# Editing a minibinder against an MmcQ/YjbR family protein

The target was an MmcQ/YjbR family DNA-binding protein from Paenibacillaceae.

Target sequence: MKAADSPAQTWIAYCLNKKGAALVYPFGADIPVVSVGGKMFASFKDSFMNVKCDPHKAAELREQYAEVTPGYYMNKRHWNSIDLTGRLTKEEVAAWIDHSYELIFQSLKKDVREAIRSL

Starting binder, the first baseline: MTPAQRRRARQLLTDLAYQLMALEDLAEDNPEDRRFVARLVRQWRALRRAFLRGASFGAFRRSYRRLARIVRGARPALEAGSSREFRREVRRR

A model of the two together, with the target as the first chain:
Amino acid sequence: MKAADSPAQTWIAYCLNKKGAALVYPFGADIPVVSVGGKMFASFKDSFMNVKCDPHKAAELREQYAEVTPGYYMNKRHWNSIDLTGRLTKEEVAAWIDHSYELIFQSLKKDVREAIRSL
Amino acid sequence: MTPAQRRRARQLLTDLAYQLMALEDLAEDNPEDRRFVARLVRQWRALRRAFLRGASFGAFRRSYRRLARIVRGARPALEAGSSREFRREVRRR
């Protein structure tokens, strides 16, 4: 039921199950950020989530889903903003988080990646 | 600050935070760009601290506008792959 969790809290928990994921607040409690290896792969504000996405896929998703818009102030080529209160399936949202995590993970230096894999 | 001014200041801080997140992403692995963006984030944190301590809206807005101008100018420079020229211009001011 309502009061227990916002959609953002559910998905923050999902993000935190990923290896090396850390919840941080570089911009205060209102904007939780989930990072891996010190780089953000998701940020949350109210019912919206920003995640990184391959530029071609990002453009396609924006055309396909009303819930998907250019990342709020982010690099529009690579970031989407996702309205978590819409009619998206849990599988769709999870896949987009997984995609963002993988993009950011692969951008890390090799020794950092190896350290995270050992967790 | 009045309640309306506090609400506006909070929104301005939030918008600028997202712009700084974008700059962090654009800086990628360039250490000079990363250090520059880190300095801007520290200025943002100082602005937030002043807001929380009850700065007047006028003082807040002056500091906000100064930082926001730098952040807006930094974005196209990092998108072009070089913030060097922009950093030099900022130091002159």

All structures and binding outcomes here were computed, and none was measured.

## Trial 1

L20W and A22I enlarged two residues in the binder's first helix, where Leu20 lay against target Phe27 and Ala22 against target Met74. Introducing them sharply decreased predicted affinity, and the baseline stayed. The variant could not be placed reliably on the target. Either larger side chain may have crowded a close fit.

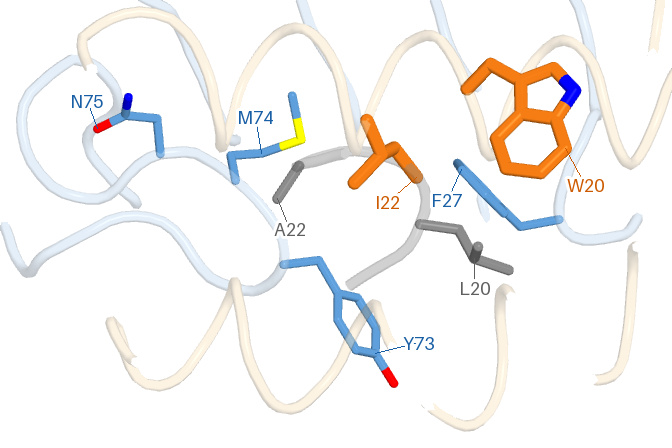
L20W and A22I near target Phe27 and Met74, with old side chains gray, new ones orange and target residues blue. Each close-up shows one of several predicted models, with close polar atoms joined by dashes; only those that persist from model to model count as bonds in the text.

## Trial 2

D15A and D25F removed two first-helix carboxylates. Binder Asp15 had hydrogen-bonded to target Tyr72 and touched Tyr73, while binder Asp25 had a salt bridge to target Lys52 and a hydrogen bond to Trp79. Following these edits, the modelled complex showed severely impaired binding, so both were dropped. Binder Ala15 and Phe25 merely rested against target Tyr73 and Lys52, respectively. Nonpolar contact apparently could not replace the lost polar bonds.

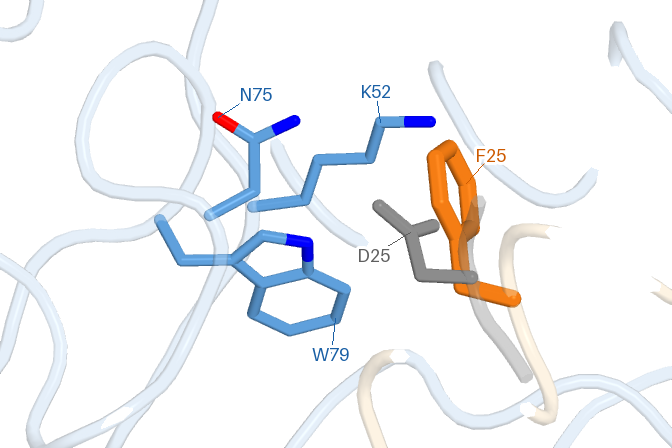
D25F beside target Lys52, Asn75 and Trp79.

## Trial 3

V41T and W44Y changed second-helix residues that both leaned on target Phe27. The predicted affinity they conferred exceeded the baseline's, and both were kept. Binder Tyr44 still met that ring, while Thr41 only grazed it. Binder Arg48 gained contact with target Gly28 and a salt bridge to Asp30, perhaps because smaller Tyr44 let the helix settle differently.

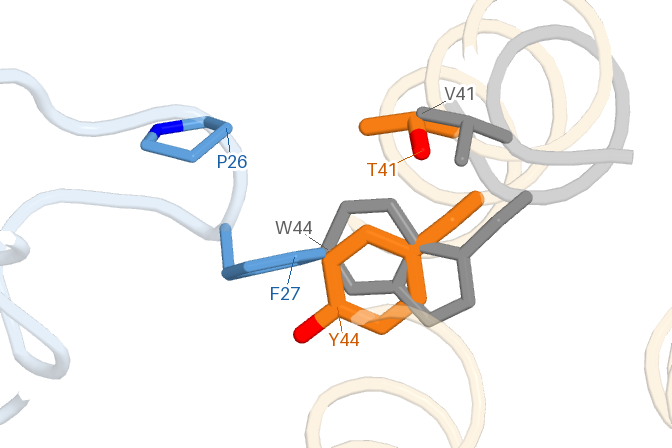
V41T and W44Y beside target Pro26 and Phe27.

## Trial 4

D15H, A17M and D29M altered the binder's contacts with target Tyr72 and Tyr73, with Phe27, and with Lys39, respectively; the last was a salt bridge from a binder loop. Predicted binding went down steeply, and none was kept. No dependable pose emerged. Lost negative charge and extra bulk beside target Phe27 were both plausible causes.

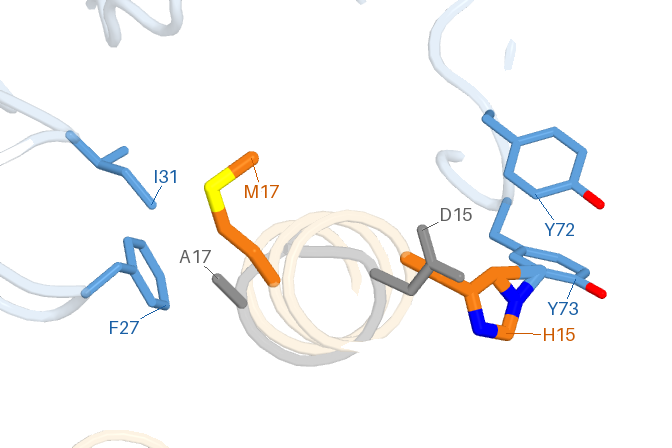
D15H and A17M near target Phe27, Ile31, Tyr72 and Tyr73.

## Trial 5

A17T and Q19L replaced first-helix residues that touched target Phe27 and Tyr73, respectively. They rendered the binder much less potent in the prediction and were discarded. Binder Thr17 additionally reached target Ile31, but Leu19 hardly met Tyr73. Threonine may have fitted poorly in a snug, nonpolar spot, and its branched side chain also suits helices less than alanine does.

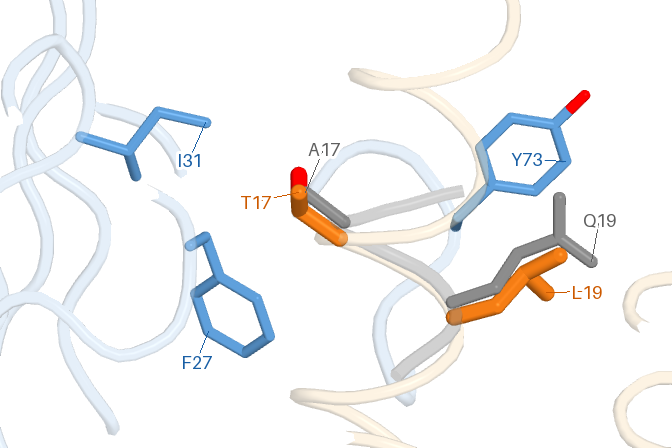
A17T and Q19L beside target Phe27, Ile31 and Tyr73.

## Trial 6

D15Y and Y18F changed binder residues lying against target Tyr72 and Tyr73, and D29G removed the loop's salt bridge to target Lys39. The computed verdict was reduced binding, so the baseline stood. Binder Phe18 extended its contacts to target Ile31 and Lys45, and binder Glu28 paired with target Lys39 and Lys52. However, binder Tyr15 made no hydrogen bond and Gly29 no lasting contact. Losing the aspartates may have outweighed the gains.

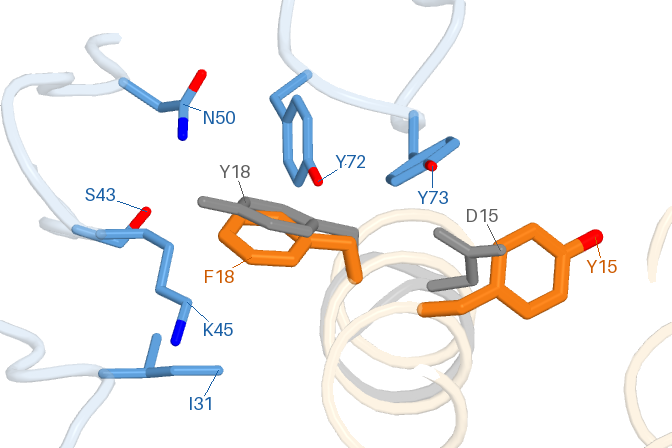
D15Y and Y18F among target Ile31, Lys45, Tyr72 and Tyr73.

## Trial 7

The edits were Q11Y, Q19Y and R75S. Binder Gln11 had brushed target Tyr72, binder Gln19 had touched target Tyr73, and third-helix Arg75 had hydrogen-bonded to that tyrosine's backbone. Introducing the edits decreased predicted affinity, and they were set aside. The new tyrosines found no new partners, and binder Ser75 lost touch with the target, probably being too short to reach.

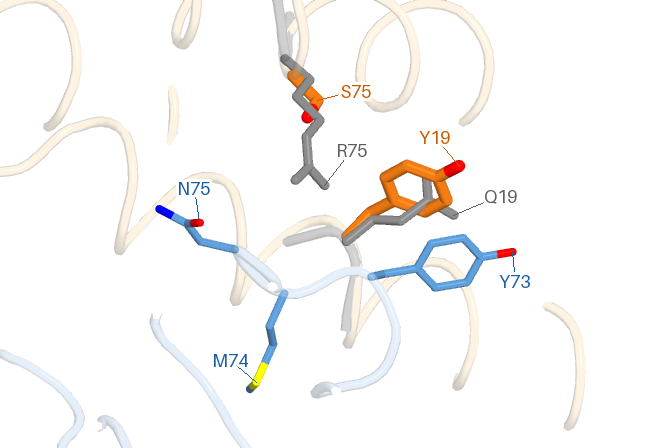
Q19Y and R75S near target Tyr73, Met74 and Asn75.

## Trial 8

Y18F removed a hydroxyl from the binder ring facing target Tyr72 and Tyr73, while R45Q neutralized a second-helix residue touching target Pro26. Following these edits, the complex showed improved predicted binding and became the baseline. Binder Phe18 again added target Ile31 and Lys45, and binder Gln45 hydrogen-bonded to the backbone of target Pro26. Either change could have offset the accompanying loss of binder Arg48's salt bridge.

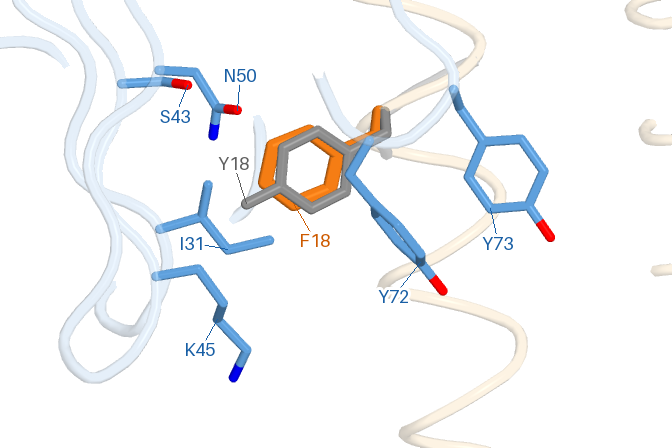
Y18F among target Ile31, Lys45, Tyr72 and Tyr73.

## Trial 9

L20F and D25F put aromatic rings where binder Leu20 met target Phe27 and binder Asp25 bonded to target Lys52 and Trp79. The resulting predicted affinity trailed the baseline's by a wide margin, and neither was kept. Binder Phe20 retained its partner, and Phe25 lay against target Met40, Met74 and Trp79. Although binder Glu28 took over pairing with target Lys52, the result again suggested that a ring could not stand in for Asp25.

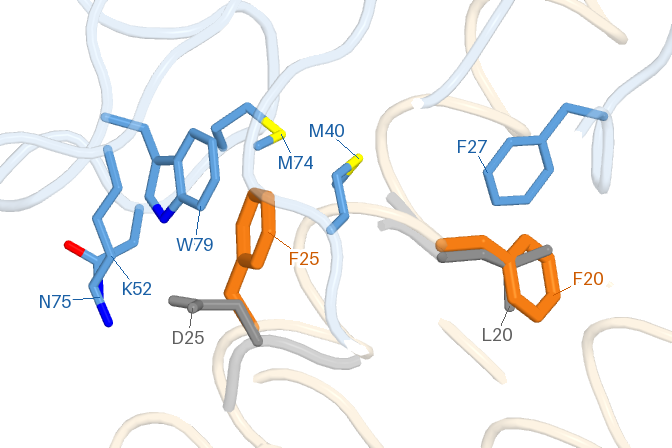
L20F and D25F near target Phe27, Met40, Lys52 and Trp79.

## Trial 10

L20K placed a charge at the binder's contact with target Phe27, and E28L replaced a first-helix glutamate that skimmed target Lys39. Computed binding fell sharply, leaving the baseline in place. The variant's position on the target was uncertain. Burying lysine's charge in a nonpolar patch was a possible cause, though the leucine could also have contributed.

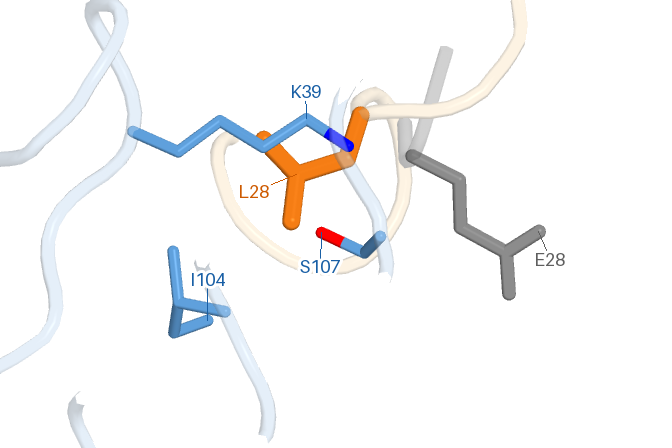
E28L near target Lys39, Ile104 and Ser107, with the variant overlaid on the baseline's pose.

## Trial 11

L20I, E24M and E28A all fell in the first helix. Binder Leu20 had touched target Phe27, while binder Glu24 had only brushed target Gly38, Lys39 and Met40, and binder Glu28 just Lys39. The edits rendered the binder more potent in the model and were carried forward. Binder Ile20 and Met24 both met target Phe27, and binder Ala28 sat against target Lys39. Trading underused charges for nonpolar contact probably helped, though no edit was tested alone.

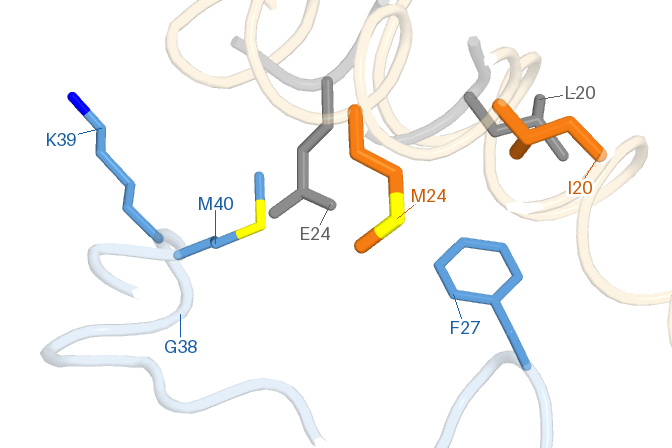
L20I and E24M near target Phe27, Gly38, Lys39 and Met40.

## Trial 12

F18W enlarged the binder ring nestled among target Ile31, Lys45, Tyr72 and Tyr73, and R75Y replaced the arginine bonded to target Tyr73's backbone. The verdict was reduced predicted binding, and both were dropped. Binder Trp18 touched target Lys45 and Asn50 but left the isoleucine and tyrosines, suggesting a poorer fit. Binder Tyr75 bonded to the backbone of target Asn75 instead.

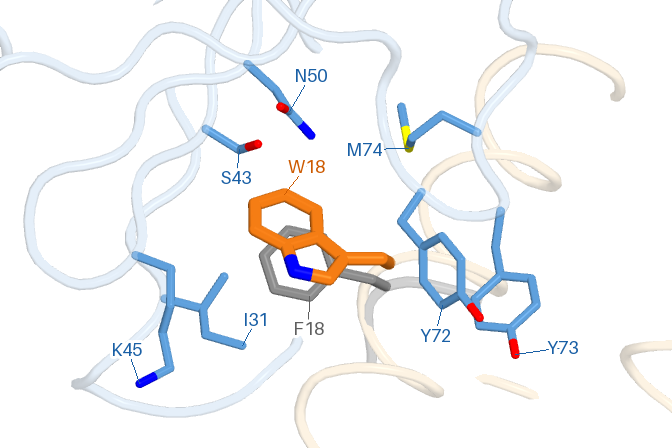
F18W among target Ile31, Lys45, Asn50, Tyr72 and Tyr73.

## Trial 13

A22V and Q45W added bulk where binder Ala22 met target Met74 and binder Gln45 bonded to target Pro26's backbone. Introducing them decreased modelled affinity, so the baseline remained. Binder Val22 also reached target Tyr73, binder Trp45 kept the bond and covered target Pro26 through Gly28, and binder Arg48 regained its salt bridge. These gains did not explain the decline. Like isoleucine earlier, branched valine may have suited helical position 22 poorly.

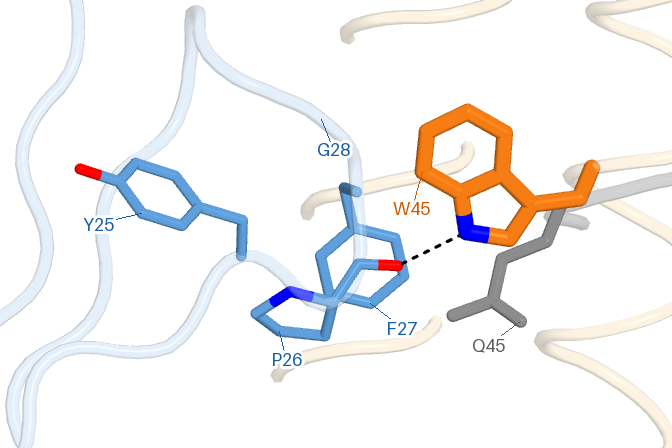
Q45W beside target Tyr25, Pro26, Phe27 and Gly28.

## Trial 14

R10E and E32A changed first- and second-helix residues that had no persistent contact with the target. Following these edits, the complex showed essentially unchanged predicted binding, and the baseline was retained. Neither new residue engaged the target, which probably explained why the charge changes mattered little.

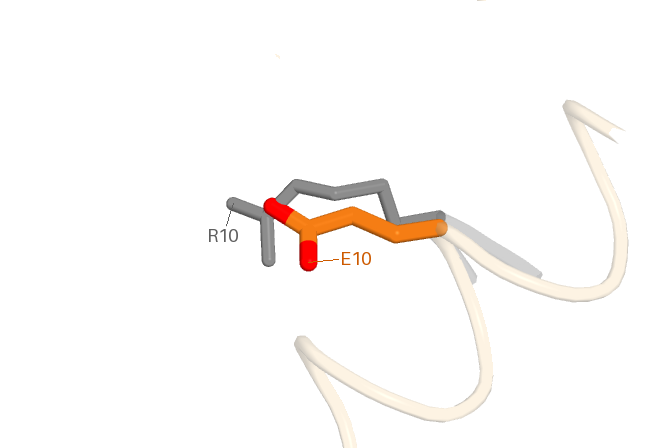
R10E, with no target residue close enough to be drawn.

## Trial 15

M21Y replaced a first-helix methionine lodged among target Phe27, Met40, Ser43 and Met74, while R34E reversed a second-helix charge away from the interface. The computed affinity they conferred fell far below the baseline's, and both were discarded. Binder Tyr21 kept those neighbours, reached target Trp79 and hydrogen-bonded to Ser43, while binder Glu34 stayed clear. The contacts did not account for the loss, but a rigid ring may have strained a site that flexible methionine could fill.

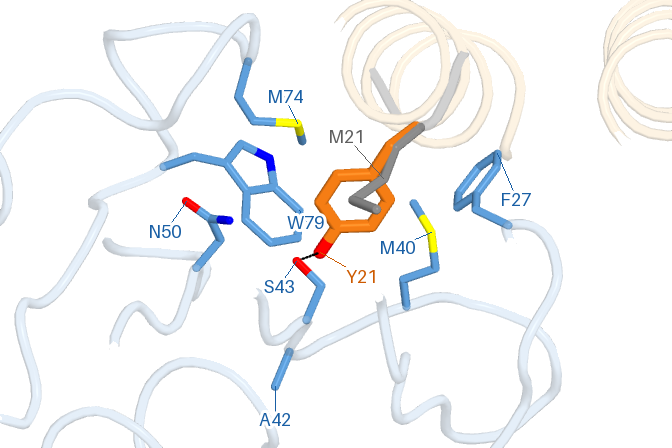
M21Y among target Phe27, Met40, Ser43, Met74 and Trp79.

## Trial 16

F18Y restored the hydroxyl on the binder ring among target Ile31, Lys45, Tyr72 and Tyr73, and A28Y enlarged the alanine facing target Lys39. Predicted binding went down, and neither was adopted. Binder Tyr18 lost target Lys45, while binder Tyr28 added target Leu108 and a hydrogen bond to Gly37's backbone. Burying the restored hydroxyl may have cost more than those additions returned.

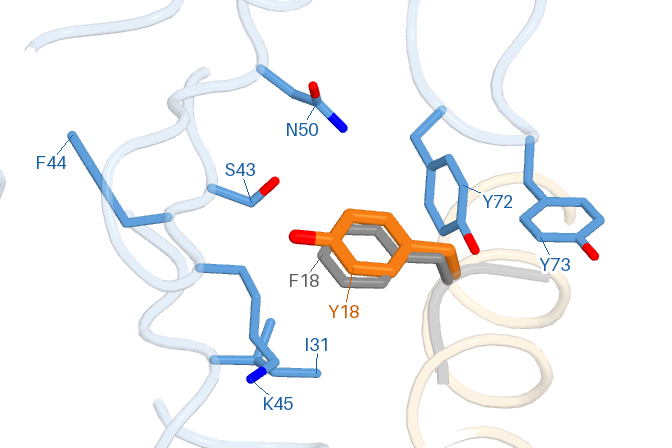
F18Y among target Ile31, Lys45, Tyr72 and Tyr73.

## Trial 17

F18W again enlarged the binder ring beside target Tyr72 and Tyr73, now with T41N, at a threonine that lightly touched target Pro26 and Phe27. The pair rendered the binder far less potent by prediction and was dropped. Binder Trp18 kept the old contacts this time, and Asn41 met target Phe27. However, binder Asp15 lost both target tyrosines, and binder Met21 lost target Met74. Accommodating tryptophan may have displaced these neighbours.

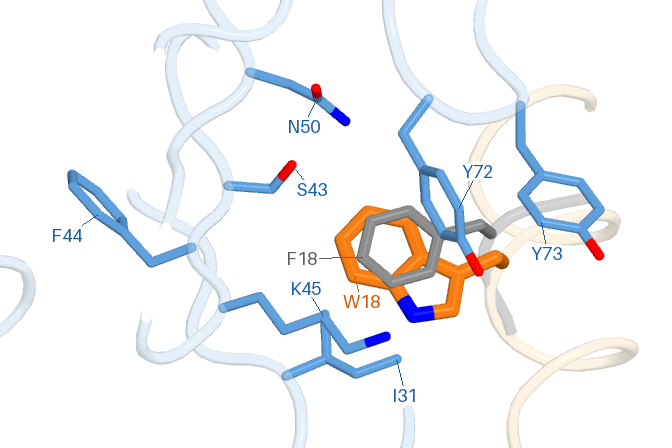
F18W among target Ile31, Lys45, Tyr72 and Tyr73.

## Trial 18

D15R reversed the charge of the binder residue hydrogen-bonded to target Tyr72, and A28Q lengthened the one against target Lys39. The modelled verdict was reduced binding, so the baseline held. Binder Gln28 kept its partner, but Arg15 touched target Tyr73 without the hydrogen bond, and binder Phe18 slipped off Tyr73. This again pointed to aspartate as the better partner for target Tyr72.

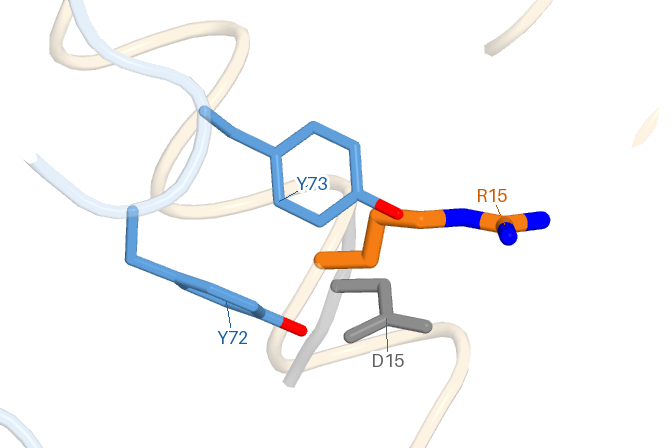
D15R beside target Tyr72 and Tyr73.

## The final design

The best design came from trial 11 and carried Y18F, L20I, E24M, E28A, V41T, W44Y and R45Q. It was predicted to bind far better than the starting binder, with a confidently modelled interface.

Final sequence: MTPAQRRRARQLLTDLAFQIMALMDLAADNPEDRRFVARLTRQYQALRRAFLRGASFGAFRRSYRRLARIVRGARPALEAGSSREFRREVRRR

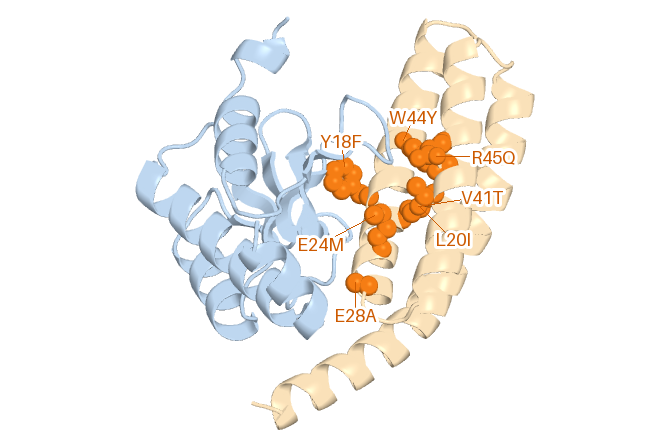
The final complex, with the target pale blue, the binder pale orange and side chains differing from the start as orange spheres.

## What this target wants from a binder

Since edits always came in groups, these preferences were inferred. The predictions favored a nonpolar surround for target Phe27, supplied by binder Ala17, Ile20, Met21, Met24 and Tyr44. They favored an aliphatic residue at binder position 20, flexible methionine at 21, and alanine at 17, 22 and 28. At position 18, phenylalanine appeared to suit target Ile31, Lys45, Tyr72 and Tyr73 better than tyrosine or tryptophan did.

The predictions also favored keeping the polar anchors: binder Asp15 to target Tyr72, Asp25 to target Lys52 and Trp79, Asp29 to target Lys39, and Arg75 to target Tyr73's backbone. Every variant that replaced one fared worse. Binder Gln19 against target Tyr73 and binder Gln45 at target Pro26's backbone rounded out the preferred interface.

The changes to avoid, on these predictions, were removing those anchors, putting a ring or a charge at position 20, and enlarging the closely fitted residues. Extra contacts from bigger side chains repeatedly came with weaker predicted binding.